A tyrosine sat in the middle of the site, on a helix that also offered the binder a threonine, a glutamate and a leucine. That helix belonged to the target, the Fe2+ or Zn2+ uptake regulation protein from Mucilaginibacter sp. X5P1, and the binder was an 89-residue miniprotein. All structures and outcomes here came from computation, not from measurements of binding.

Target sequence: MKTFYFSPAPELPATFTGYCELHKYPLSVKKMYIVEQVLKMKATTDLDTLRNNVGQYCSGVSKSSVYQVLQWMIENGFVQKNINGHAQKVLYSPLGNRTSQ

Starting binder: GLEEFIEELVEAVMENLGEPPPAIIGMIYSIARRRGASREVAKEVADIAKEILKAGIRTRRDVRRALERNIPRMPGERELEEVLRRASQ

Structure prediction before any mutation:
């Protein structure tokens, strides 16, 4: 599916883009939209909500694409994966200790 | 010079302690690149910062001391100093 963008490509922080350049992680425009929504989340969020948030700025971005970016960000320490044992629901949150202070 | 660069790195670490370590590493890499260092040299600087953070070093004093000890001894030190000298012109 072809992705259509409703807004200009987001600018990501040097903390993230520097890391991507260091590790040779290619940041396509589609990935930049995904990463922006992931980095902006303030509370724990599920995959469906993240995909829907991305969908406000572009079309044609699949849950699979969002999941793949999330997995890379988890592997590299930008995102924490949490499992709600009661609901068996996978939730994601940004790694960082300044968000709720 | 090298002292000024190290102070910029110290400040970057201290300003970003609330972020996950890869964010700090990314910022340090970006600082070196902005100063004109090659990808290889910038990676060396970032790797030093990475090891400092892995060792649990978090105070301004200890971060500065670790950088002052290790940056001058990195393989690309000569290139880094030349790049920093040109950037100060």
């Amino acid at each position: 599916m072809k992705t259509f963008y409703f807004s200009p490509a987001p600018e990501l922080p040097a903390t993230f883009t520097g890391y991507c350049e260091l590790h040779k992680y290619p940041l396509s425009v589609k990935k930049m939209y995904i990463v922006e929504q992931v980095l902006k989340m303030k509370a724990t969020t599920d995959l469906d909500t993240l995909r829907n948030n991305v969908g406000q700025y572009c079309s044609g971005v699949s849950k699979s694409s969002v999941y793949q970016v999330l997995q890379w960000m988890i592997e590299n320490g930008f995102v924490q994966k949490n499992i709600n044992g009661h609901a068996q629901k996978v939730l994601y949150s940004p790694l960082g200790n300044r968000t709720s202070q | 010079g090298l002292e000024e660069f190290i102070e910029e790195l110290v400040e970057a670490v201290m300003e970003n302690l609330g972020e996950p370590p890869p964010a700090i590493i990314g910022m340090i890499y970006s600082i070196a690149r902005r100063r004109g260092a090659s990808r290889e040299v910038a990676k060396e600087v970032a790797d030093i910062a990475k090891e400092i953070l892995k060792a649990g070093i978090r105070t301004r004093r200890d971060v500065r001391r670790a950088l002052e000890r290790n940056i001058p001894r990195m393989p690309g030190e000569r290139e880094l100093e030349e790049v920093l000298r040109r950037a100060s012109q």

The binder's second helix supplied much of the starting interface. Its P22 rested against the target's Y19, G77 and F78, its A23 and M27 met T15, and its Y29 lay across G18, E21 and L22. Binder R33 and R39 formed salt bridges with target E21, while binder P20 reached target L95. Each round altered the parent, meaning the best design so far, and was compared with it.

Round 1 combined A to Q at position 23 with Y to L at position 29, and was predicted to weaken binding greatly. In the parent, A23 touched target T15 and Y29 covered target G18, E21 and L22. The variant could not be placed reliably. Glutamine may have needed too much room, or leucine may have been a poor substitute for a flat ring.

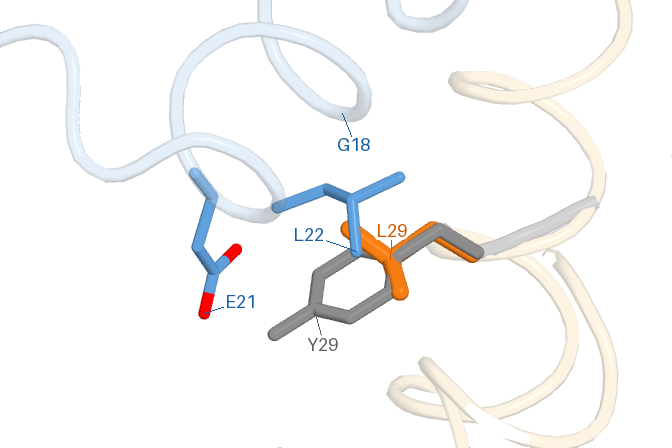
Y to L at position 29, overlaid on the parent's pose near target G18, E21 and L22, with the old side chain gray, the new one orange and target residues blue. The close-ups each come from a single predicted structure, whose polar contacts are dashed; some don't hold up in repeat predictions, and the text doesn't count them.

Round 2, I to F at position 25 with K to L at position 43, made the design much less likely to bind, by the model. Both original side chains contacted target L22, I25 only lightly. More hydrophobic surface beside a leucine might sound attractive, but no dependable complex emerged, and neither substitution could be blamed alone.

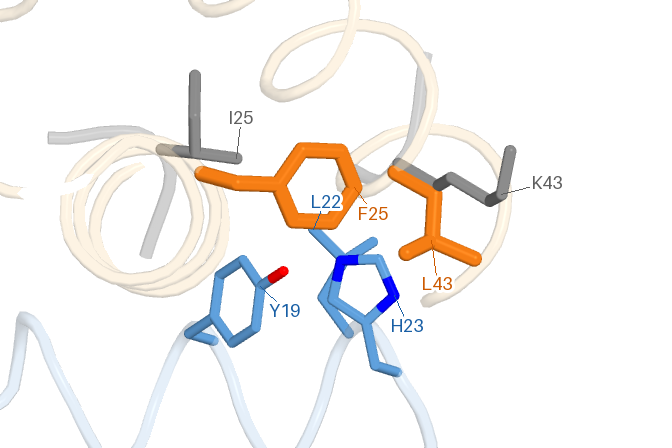
I to F at position 25 and K to L at position 43, overlaid on the parent's pose near target Y19, L22 and H23.

In round 3, P to L at position 22 was strongly disfavored by the calculation. The compact proline had fitted against target Y19, G77 and F78, whereas the leucine variant had no convincing binding geometry. The longer, branched side chain probably did not fit.

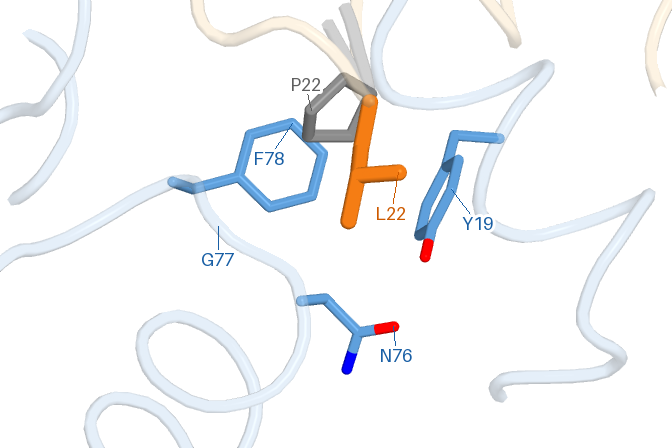
P to L at position 22, with target Y19, N76, G77 and F78.

Round 4 changed Y to F at position 29 and was expected to enhance affinity. The ring kept its contacts with target G18, E21 and L22, and binder R39 gained a hydrogen bond to the backbone of target L22. Dropping the hydroxyl may have suited a spot that mainly needed a nonpolar ring. This design became the parent.

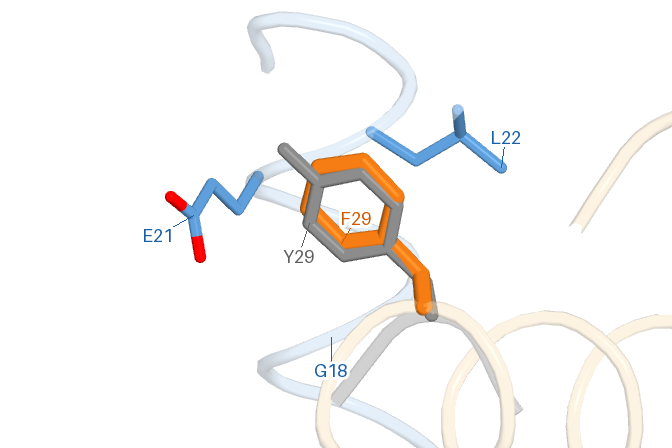
Y to F at position 29, with target G18, E21 and L22.

With P to D at position 22, round 5 was expected to give a far weaker binder, and the model found no trustworthy arrangement of the two chains. A carboxylate is costly to strip of water, and proline's neighbors on the target, Y19, G77 and F78, offered no positive charge in return.

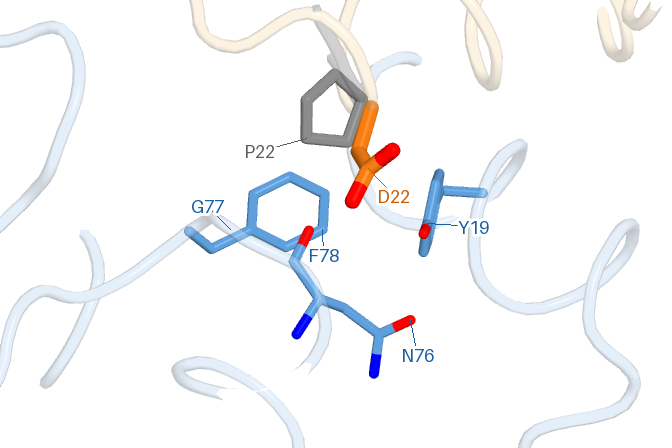
P to D at position 22, overlaid on the parent's pose near target Y19, N76, G77 and F78.

Round 6, R to E at position 34, left predicted binding essentially unchanged. The arginine had only grazed target A14, and the glutamate made no lasting contact, suggesting that this position was too peripheral for its charge to matter. The parent was retained.

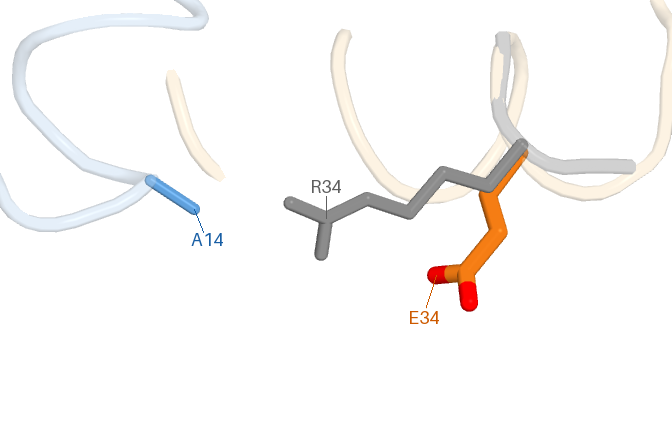
R to E at position 34, with target A14.

In round 7, P to K at position 20 was predicted to weaken binding sharply. This loop proline had leaned on target L95 and G96, and without it the binder's placement became uncertain. A flexible, charged lysine may have sacrificed both a nonpolar contact and the stiffness of the loop.

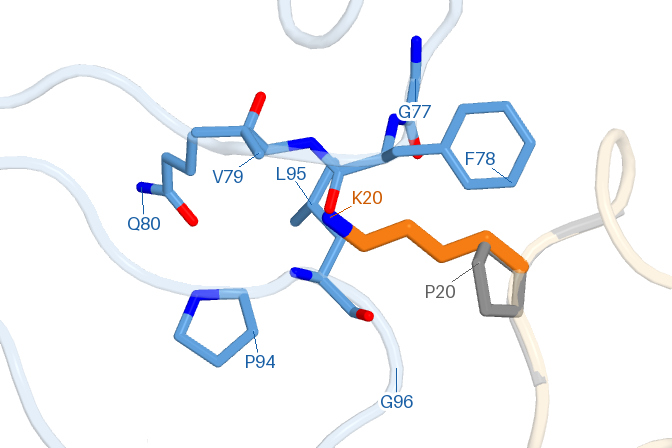
P to K at position 20, overlaid on the parent's pose near target G77, F78, V79, Q80, P94, L95 and G96.

The calculation heavily disfavored round 8, P to E at position 22. Once again, proline's fit against target Y19, G77 and F78 gave way to an unreliable complex. Glutamate brought both length and charge to a spot that seemed to welcome neither.

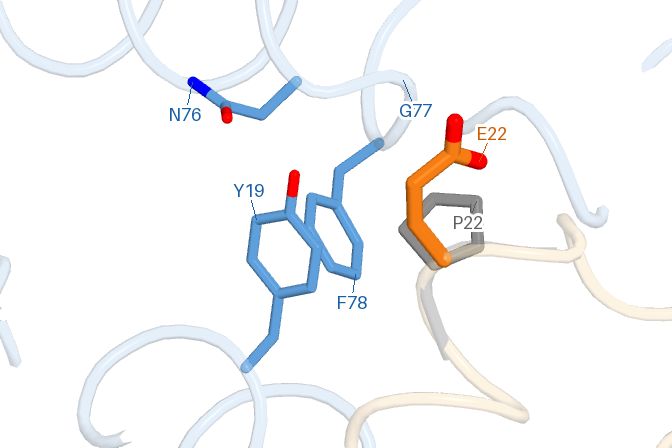
P to E at position 22, with target Y19, N76, G77 and F78.

Round 9 tried P to A at position 22, and the result was more likely to bind, by the model. Alanine kept the contacts with target Y19 and F78, though not with G77. Its methyl group apparently supplied enough nonpolar surface for a tight space, and alanine also suits a helix. The substitution was carried forward.

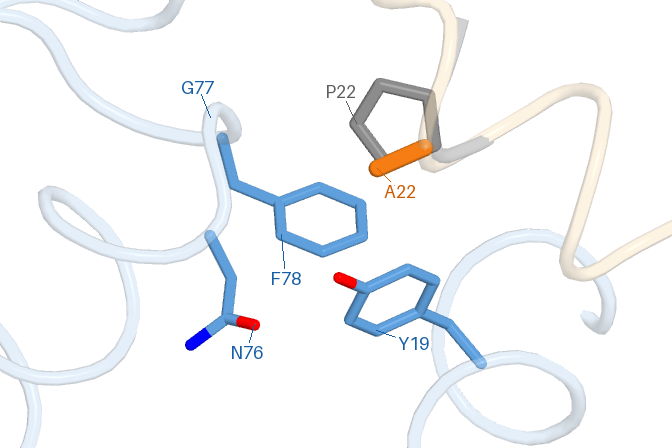
P to A at position 22, with target Y19, N76, G77 and F78.

F to H at position 29, in round 10, was expected to reduce affinity substantially. Histidine still touched target E21 and L22 but no longer G18. Binder R33 picked up a packing contact with target E21, while binder R39 lost its hydrogen bond to the backbone of target L22. A smaller, more polar ring seemed to cover this patch less well.

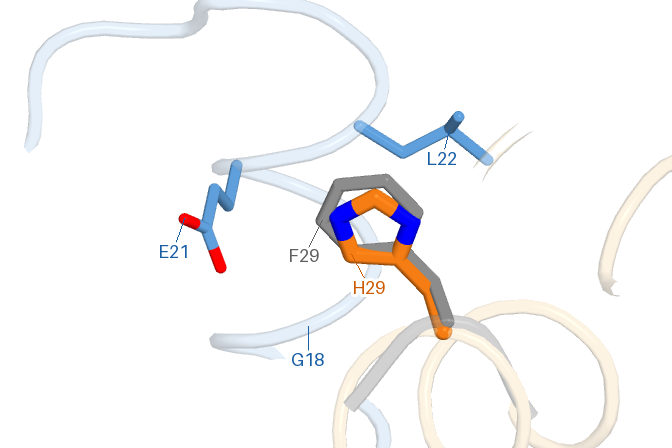
F to H at position 29, with target G18, E21 and L22.

Round 11 swapped R to H at position 39 and was predicted to strengthen binding. Arginine had hydrogen-bonded to the backbone of target L22, but it also pressed its positive charge close to target K24. Histidine bonded to the backbone of both E21 and L22 and nestled against L22 and K24. Being mostly neutral, it plausibly eased the repulsion as well. It joined the parent.

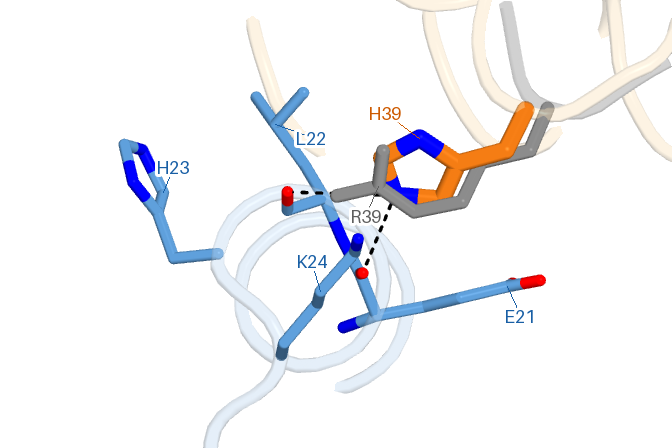
R to H at position 39, with target E21, L22, H23 and K24.

Round 12 paired S to Y at position 30 with E to R at position 79, a combination the calculation favored. Serine had only skimmed target A14 and G18, while tyrosine settled against A14, and binder F29 lost its contact with target G18. Position 79 had no persistent target contact before or after. The new ring was the more visible explanation, but its contribution was never isolated, and both substitutions were kept.

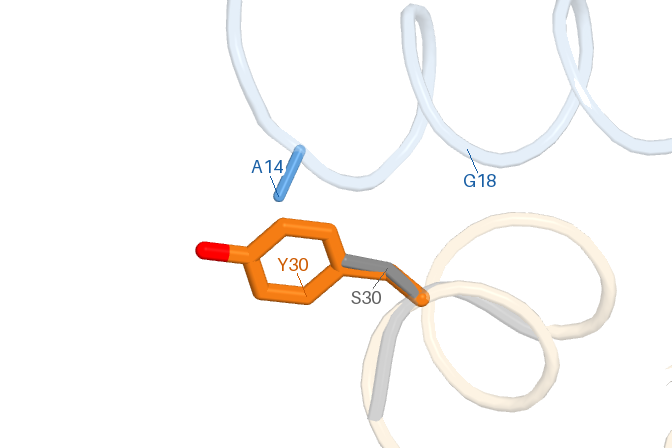
S to Y at position 30, with target A14 and G18.

In round 13, A to P at position 23 gave what was expected to be a much weaker binder. Proline kept alanine's contact with target T15 and added F78, and binder F29 regained target G18, so the contacts did not explain the drop. Proline's restricted backbone and missing amide hydrogen may have disturbed the helix.

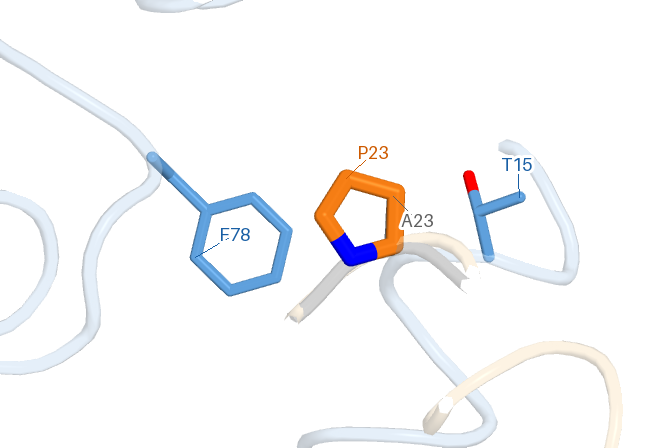
A to P at position 23, with target T15 and F78.

Round 14 made G to Y at position 26 together with F to Y at position 29, and was far less likely to bind, by the model. F29 had contacted target E21 and L22, and G26 had sat just off target A14, T15, G18 and Y19. The variant found no secure placement. Since the starting design had accommodated Y29, crowding at position 26 was the likelier cause, though it was not tested alone.

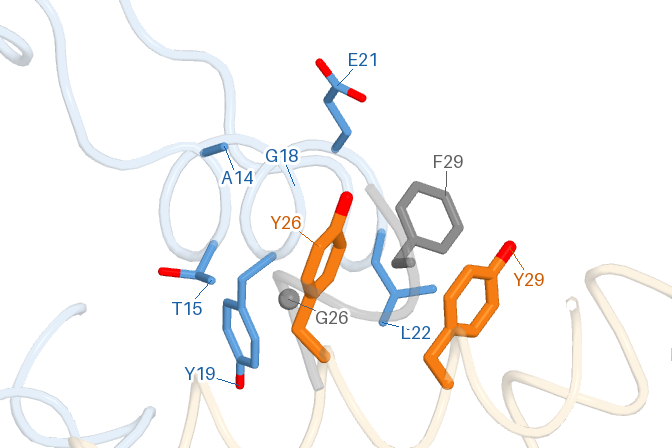
G to Y at position 26 and F to Y at position 29, with target A14, T15, G18, Y19, E21 and L22.

A large loss of affinity was predicted for round 15, A to L at position 22. Alanine had tucked against target Y19 and F78, while leucine again left the complex poorly defined. Seeing this in two different parents reinforced the inference that space here was limited.

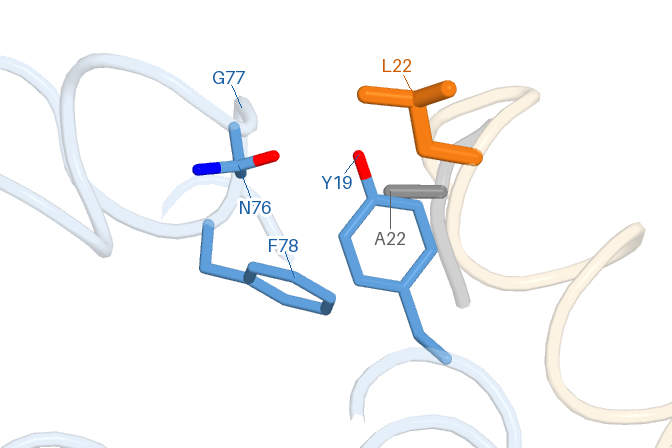
A to L at position 22, with target Y19, N76, G77 and F78.

Round 16, I to Y at position 25, was strongly disfavored by the calculation. Isoleucine had merely brushed target L22, yet the tyrosine variant yielded no credible complex. So light a contact hardly explained the result, although an aromatic ring may have crowded the interface or the binder's own fold.

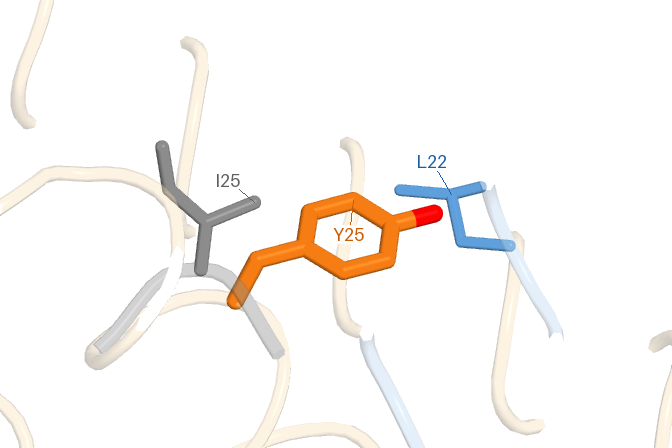
I to Y at position 25, with target L22.

The best design overall came from round 12. It carried P to A at position 22, Y to F at 29, S to Y at 30, R to H at 39 and E to R at 79. The model was confident in its interface and rated it far more likely to bind than the start.

Final binder: GLEEFIEELVEAVMENLGEPPAAIIGMIFYIARRRGASHEVAKEVADIAKEILKAGIRTRRDVRRALERNIPRMPGERRLEEVLRRASQ

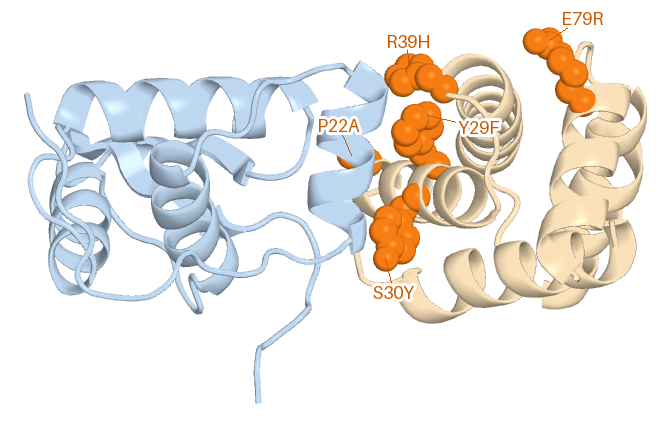
The final complex, with the target pale blue, the binder pale orange and side chains that differ from the start shown as orange spheres.

For this target, the predictions favored a small nonpolar residue at binder position 22, preferably alanine, against target Y19 and F78. They favored phenylalanine at 29, over target E21 and L22, and histidine at 39, bonding to the backbone of those residues without setting a positive charge beside K24. Tyrosine at 30, against target A14, was favored only in company with arginine at 79. The rest of the modelled interface relied on binder P20 against target L95, A23 and M27 at target T15, K43 against target L22, and the salt bridge from R33 to target E21.

The calculations argued against bulk or negative charge at binder position 22, lysine at 20, proline at 23 and histidine at 29. Aromatic rings at 25 and, less certainly, at 26 also looked best avoided.